# Binding a methionine and its surroundings on AclJ

A methionine opens the chain of the target, AclJ from Actinomycetes, and lies in a hydrophobic patch bordered by arginines. A 90-residue minibinder covers this patch, mainly with helices 3, 4 and 5. All structures and binding effects here are computed predictions, not measurements.

Target: MLLLEHAGRRTGRVRRAVLEVTDRPGPGRYVVVSGFGDRAQWFRNVTAEPRVRISVGTRRSAPATAHRVPRDRAAALFADYPRRHPRAWARLEPAVRAACGLGPGEPLAPHVPVVELVLDPR

Starting binder: EDLFEAFPDDDEDFARAERFLEAMKNDGEARRLMRELVENAEKDTQAFLEIMDKLAAKLLEENPEFYLSVVQLLDKDEMVSAFRRFLDSQ

Mutations are always in the binder. Each mutant is made from and compared with the incumbent, the best design so far, and replaces it only by improving on it.

## The arginine border

Is binding stronger or weaker with F to I at position 7 and E to Q at position 78?

Prediction: Neither; about equal. Loop residue 7 leaves target R39 and Q41 and only grazes R10, while neutral Q78 in helix 5 loses the salt bridge to target R15. These contacts appear dispensable or compensated.

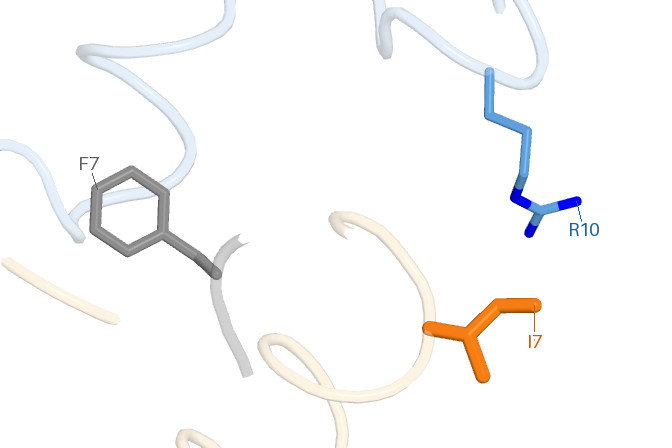
F to I at position 7 near target R10, with the old binder overlaid on the new pose (old side chain gray, new orange, target blue). Dashes in these pictures mark polar contacts in a single prediction; the description keeps to bonds found in a majority of the models.

Do E to R at position 42 and K to I at position 76 hurt binding?

Prediction: No, they are essentially neutral. Loop residue R42 brings a positive charge near target R16, while I76 in helix 5 removes one, so the effects may cancel. Isoleucine keeps the backbone hydrogen bond with target R16.

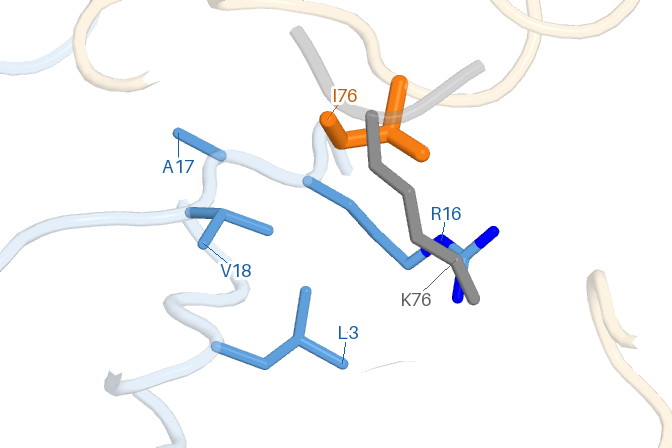
K to I at position 76 beside target L3, R16, A17 and V18.

## Helix 4 and the central patch

Do P to G at position 64 and V to T at position 71 compromise binding?

Prediction: No, they improve it greatly, and both carry forward. In helix 4, proline rests against target R91 and L92, whereas glycine only brushes R91 and A95. Threonine, like valine, lightly touches target M1 and V18. Binder F48, L49 and L60 gain packing on target V18, L2 and A88, respectively, although binder M52 leaves V18. The helices may settle better, but neither mutation can be credited alone.

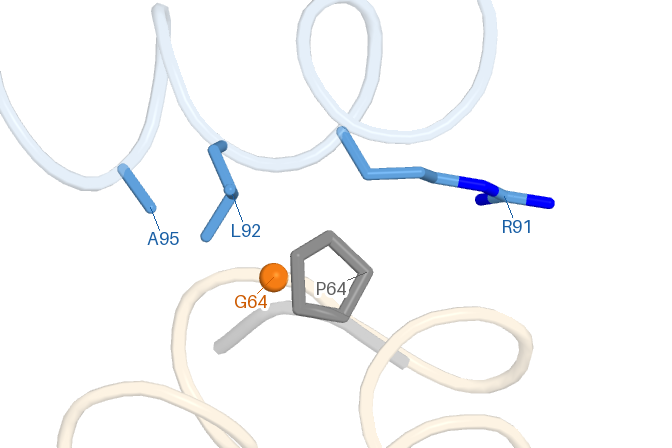
P to G at position 64 beside target R91, L92 and A95.

Are L to F at position 49, E to L at position 65 and T to K at position 71 beneficial?

Prediction: No, they are highly detrimental. Binder L65 reaches target F36, and K71 forms a salt bridge with target E20. However, F49 in helix 3 loses target S55, and binder D53 loses its hydrogen bond to the target M1 backbone. Added bulk may disturb the central fit.

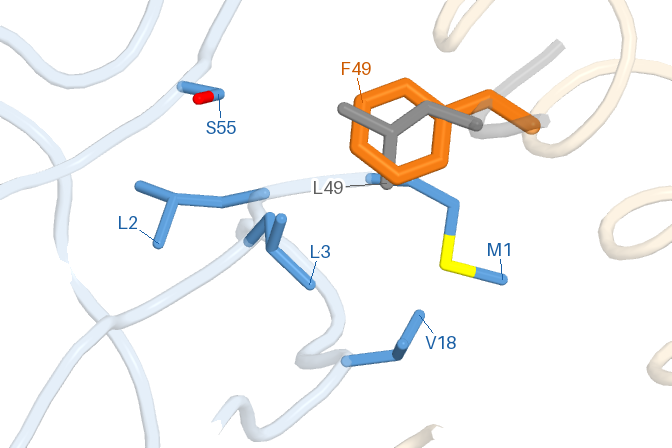
L to F at position 49 among target M1, L2, L3 and S55.

## The N-terminal loop and helix 3

Stronger or weaker: how does a mutant with E to R at position 1 and L to I at position 3 bind?

Prediction: About equally. Position 1 has no lasting contact with either charge, and position 3 trades packing on target R10 for a glancing touch on R44. This loop seems to contribute little.

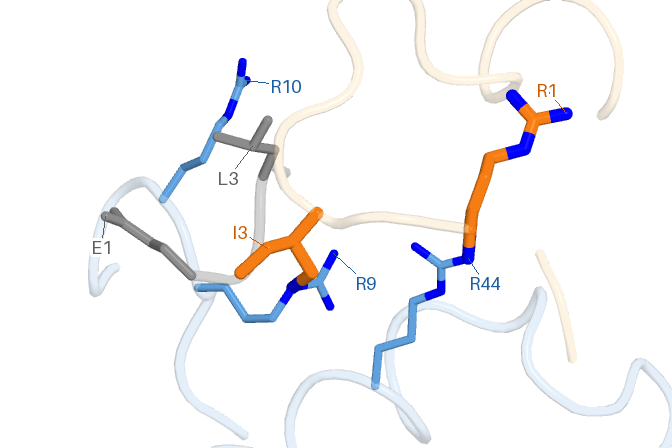
L to I at position 3 and E to R at position 1, with target R9, R10 and R44.

Is binding harmed by Q to E at position 46, L to I at position 60 and M to I at position 79?

Prediction: No, it improves, and this mutant becomes the incumbent. In helix 3, E46 settles against target G57, which glutamine only skims, and I60 keeps target A88, R91 and L92. In helix 5, I79 keeps target V18. Stiffer, branched side chains may suit these surfaces, but the contacts single out no cause.

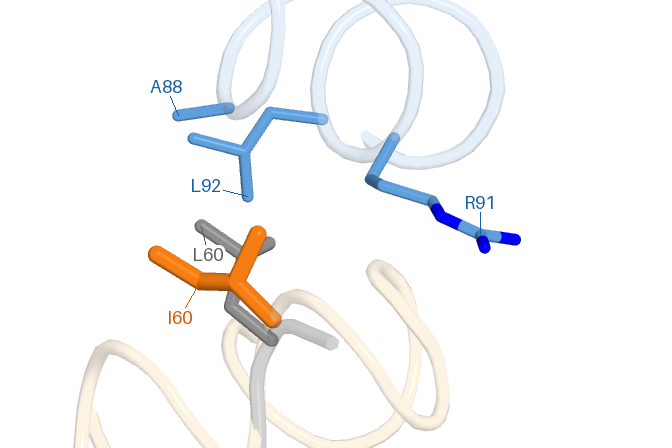
L to I at position 60 beside target A88, R91 and L92.

## The junction of helices 4 and 5

Do L to F at position 73, K to D at position 76 and D to E at position 77 compromise binding?

Prediction: Yes, severely. In the incumbent, L73 contacts target F36, K76 lies along target L3, R16 and V18, and D77 pairs with target R16. Aspartate may be too short and polar to replace lysine's packing, but the mutant cannot be placed reliably enough to tell.

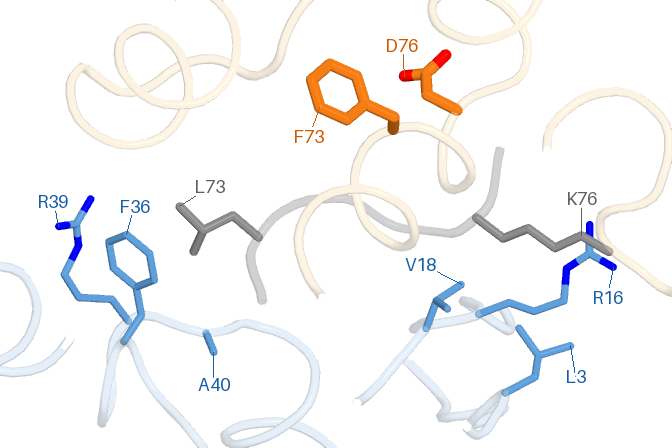
K to D at position 76 and L to F at position 73, overlaid on the incumbent's pose near target R16, V18 and F36.

Can L to V at position 3, L to N at position 73 and K to F at position 76 be considered beneficial?

Prediction: No, they are detrimental. Binder V3 stays peripheral, N73 still meets target F36, and F76 preserves lysine's packing partners and backbone hydrogen bond. Polar asparagine may suit the aromatic ring less well than leucine does.

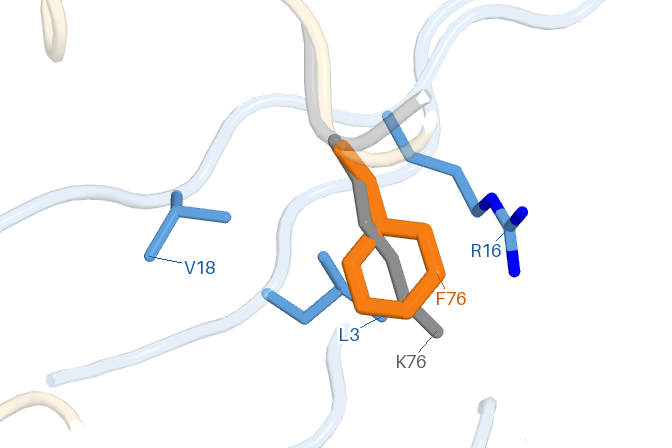
K to F at position 76 beside target L3, R16 and V18.

## Target V18 and the G57 loop

Do E to Q at position 46 and T to Y at position 71 make binding stronger or weaker?

Prediction: Much weaker. Y71 presses on target M1 and V18, but binder L49 loses target L2, binder M52 loses target M1, and Q46 loosens from target G57. As with lysine, a large residue at 71 may displace its neighbors.

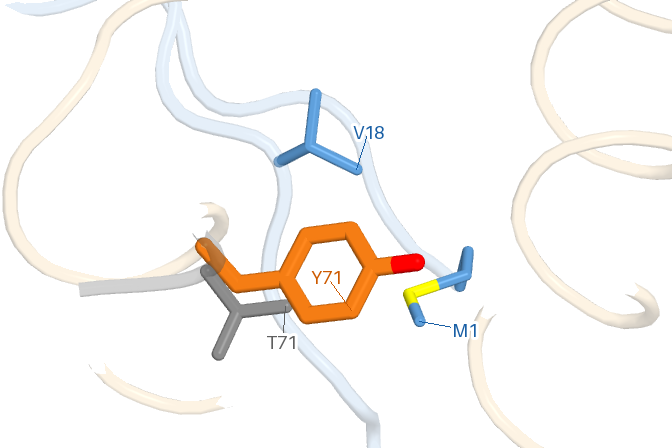
T to Y at position 71 beside target M1 and V18.

Would F to I at position 7, E to F at position 46 and I to R at position 79 hurt binding?

Prediction: Yes, binding suffers. Position 7 stays unengaged, while 46 moves from target G57 to S55, V56 and R60, and binder L49 loses target S55. R79 adds a hydrogen bond to the target V18 backbone, perhaps too little to repay placing a charge against valine.

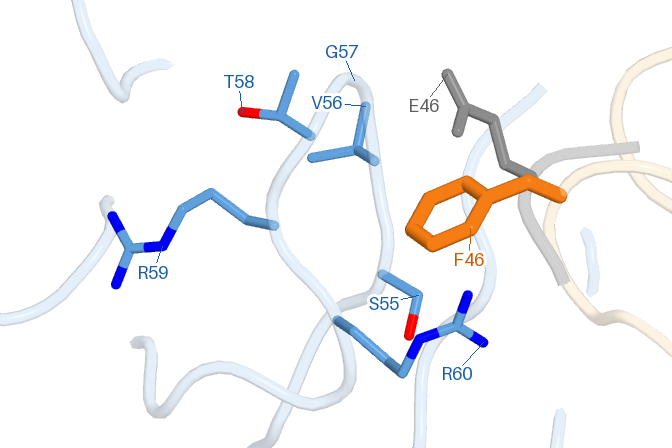
E to F at position 46 beside target S55, V56, G57 and R60.

## The surface around target A95 and F36

Do E to K at position 1 and E to H at position 65 compromise binding?

Prediction: No, the mutant matches the incumbent. Position 1 remains free. H65 in helix 4 rests on target A95, which glutamate hardly reaches, with no evident benefit.

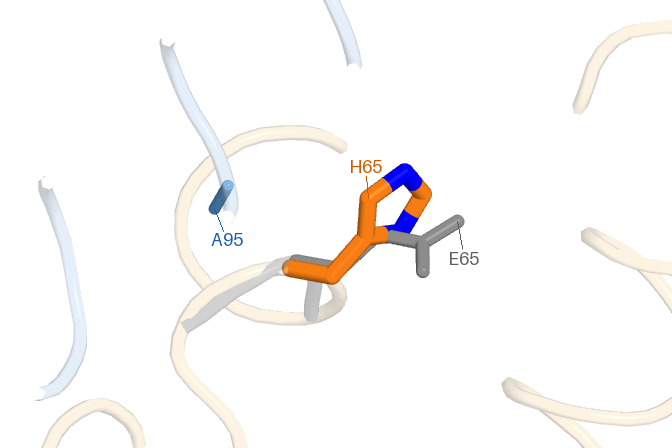
E to H at position 65 beside target A95.

Does binding benefit from E to Y at position 1 and E to R at position 65?

Prediction: No, it weakens. Y1 finds no stable partner, and R65 contacts target A95 as histidine does. The contacts do not explain the loss.

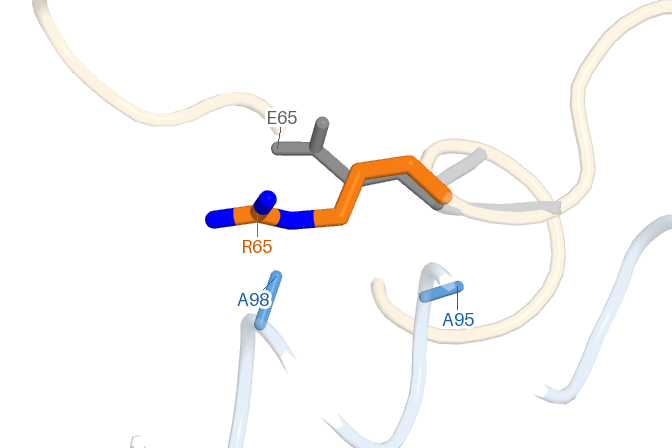
E to R at position 65 near target A95 and A98.

Which word fits binding after L to T at position 68, L to I at position 73 and E to R at position 78: stronger or weaker?

Prediction: Weaker. Both helix 4 positions keep target F36, but the shorter T68 loses target A95 and V96. Reversing the charge at 78 removes the salt bridge to target R15. Since the earlier Q78 mutant tolerates losing that bridge, lost packing or new repulsion seems the likelier cause.

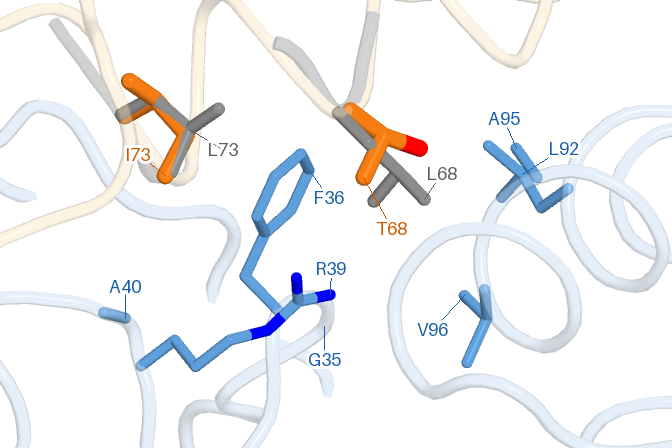
L to T at position 68 and L to I at position 73 near target F36, A95 and V96.

## Contacts with target M1

Is there a cost to T to S at position 45 and Y to P at position 67?

Prediction: Yes, binding suffers greatly. Position 45 touches the target only lightly either way. Y67 covers target M1 and L92 and hydrogen-bonds to E20; proline loses all of this, and the binder shifts. Proline may also distort helix 4.

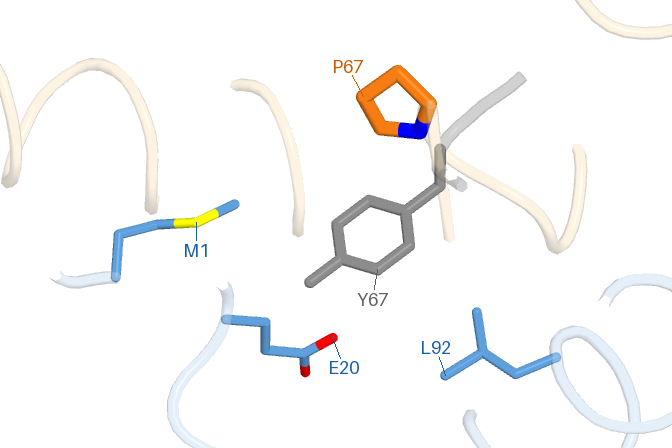
Y to P at position 67 with target M1, E20 and L92.

Is binding compromised by E to S at position 1 and D to S at position 53?

Prediction: No, it holds level. Position 1 again has no partner. S53 in helix 3 gives up packing on target M1 but keeps the hydrogen bond to its backbone, suggesting that a small polar group suffices.

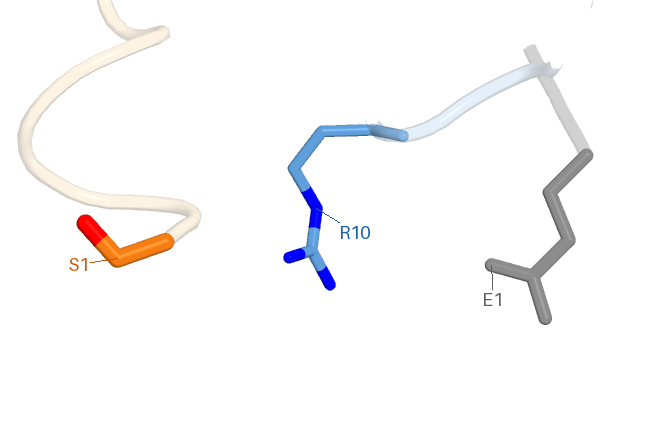
E to S at position 1 with target R10, the old binder overlaid on the new pose.

## The target's strands and adjoining loops

Are E to W at position 46, E to Q at position 65 and Q to L at position 72 helpful?

Prediction: No, they are very damaging, and no trustworthy binding arrangement emerges. In the incumbent, Q72 in helix 4 hydrogen-bonds to target W42 and the backbone of V33 and G35. Leucine's side chain cannot do so, though bulky W46 near target G57 could also contribute.

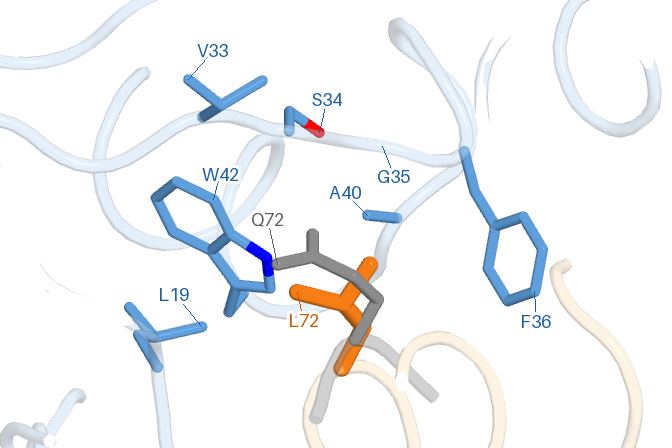
Q to L at position 72 with target V33, G35, F36 and W42.

Do L to V at position 49 and D to P at position 75 strengthen or weaken binding?

Prediction: They weaken it sharply, leaving the binder's placement uncertain. The incumbent's L49 spans target M1, L2, L3 and S55, and its loop residue D75 forms a salt bridge with target R15. Valine has less reach, and proline is uncharged and restricts the backbone; either could be responsible.

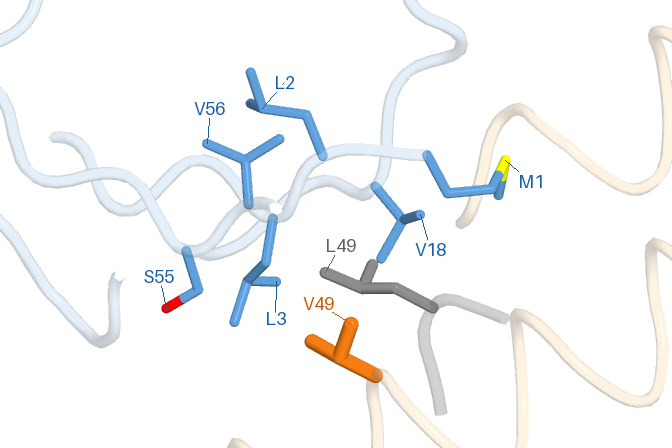
L to V at position 49 with target M1, L2, L3 and S55.

## The whole interface

The best design carries P to G at position 64, V to T at 71, Q to E at 46, L to I at 60 and M to I at 79. It is predicted to bind far better than the start, through a confidently modelled interface.

Final binder: EDLFEAFPDDDEDFARAERFLEAMKNDGEARRLMRELVENAEKDTEAFLEIMDKLAAKLIEENGEFYLSVTQLLDKDEIVSAFRRFLDSQ

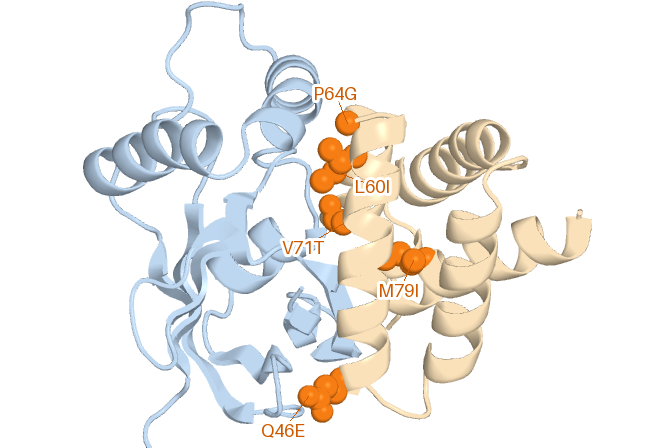
The final complex, with the target pale blue, the binder pale orange and side chains changed from the start as orange spheres.

Because the mutations come in groups, individual preferences are inferences. The predictions favor hydrophobic coverage: binder L49 and Y67 around target M1, I60 against target A88 and L92, L68 and L73 on target F36, and I79 on target V18. They also favor small residues at binder positions 64 and 71, a hydrogen-bonding glutamine at 72, a polar group at 53, and acids at 75 and 77 facing target R15 and R16.

The binder's N-terminal loop appears to offer little. The predictions discourage bulk at 46 and 71, resizing L49, polar replacements at 68, 73 and 79, arginine at 65, and proline at 67 or 75.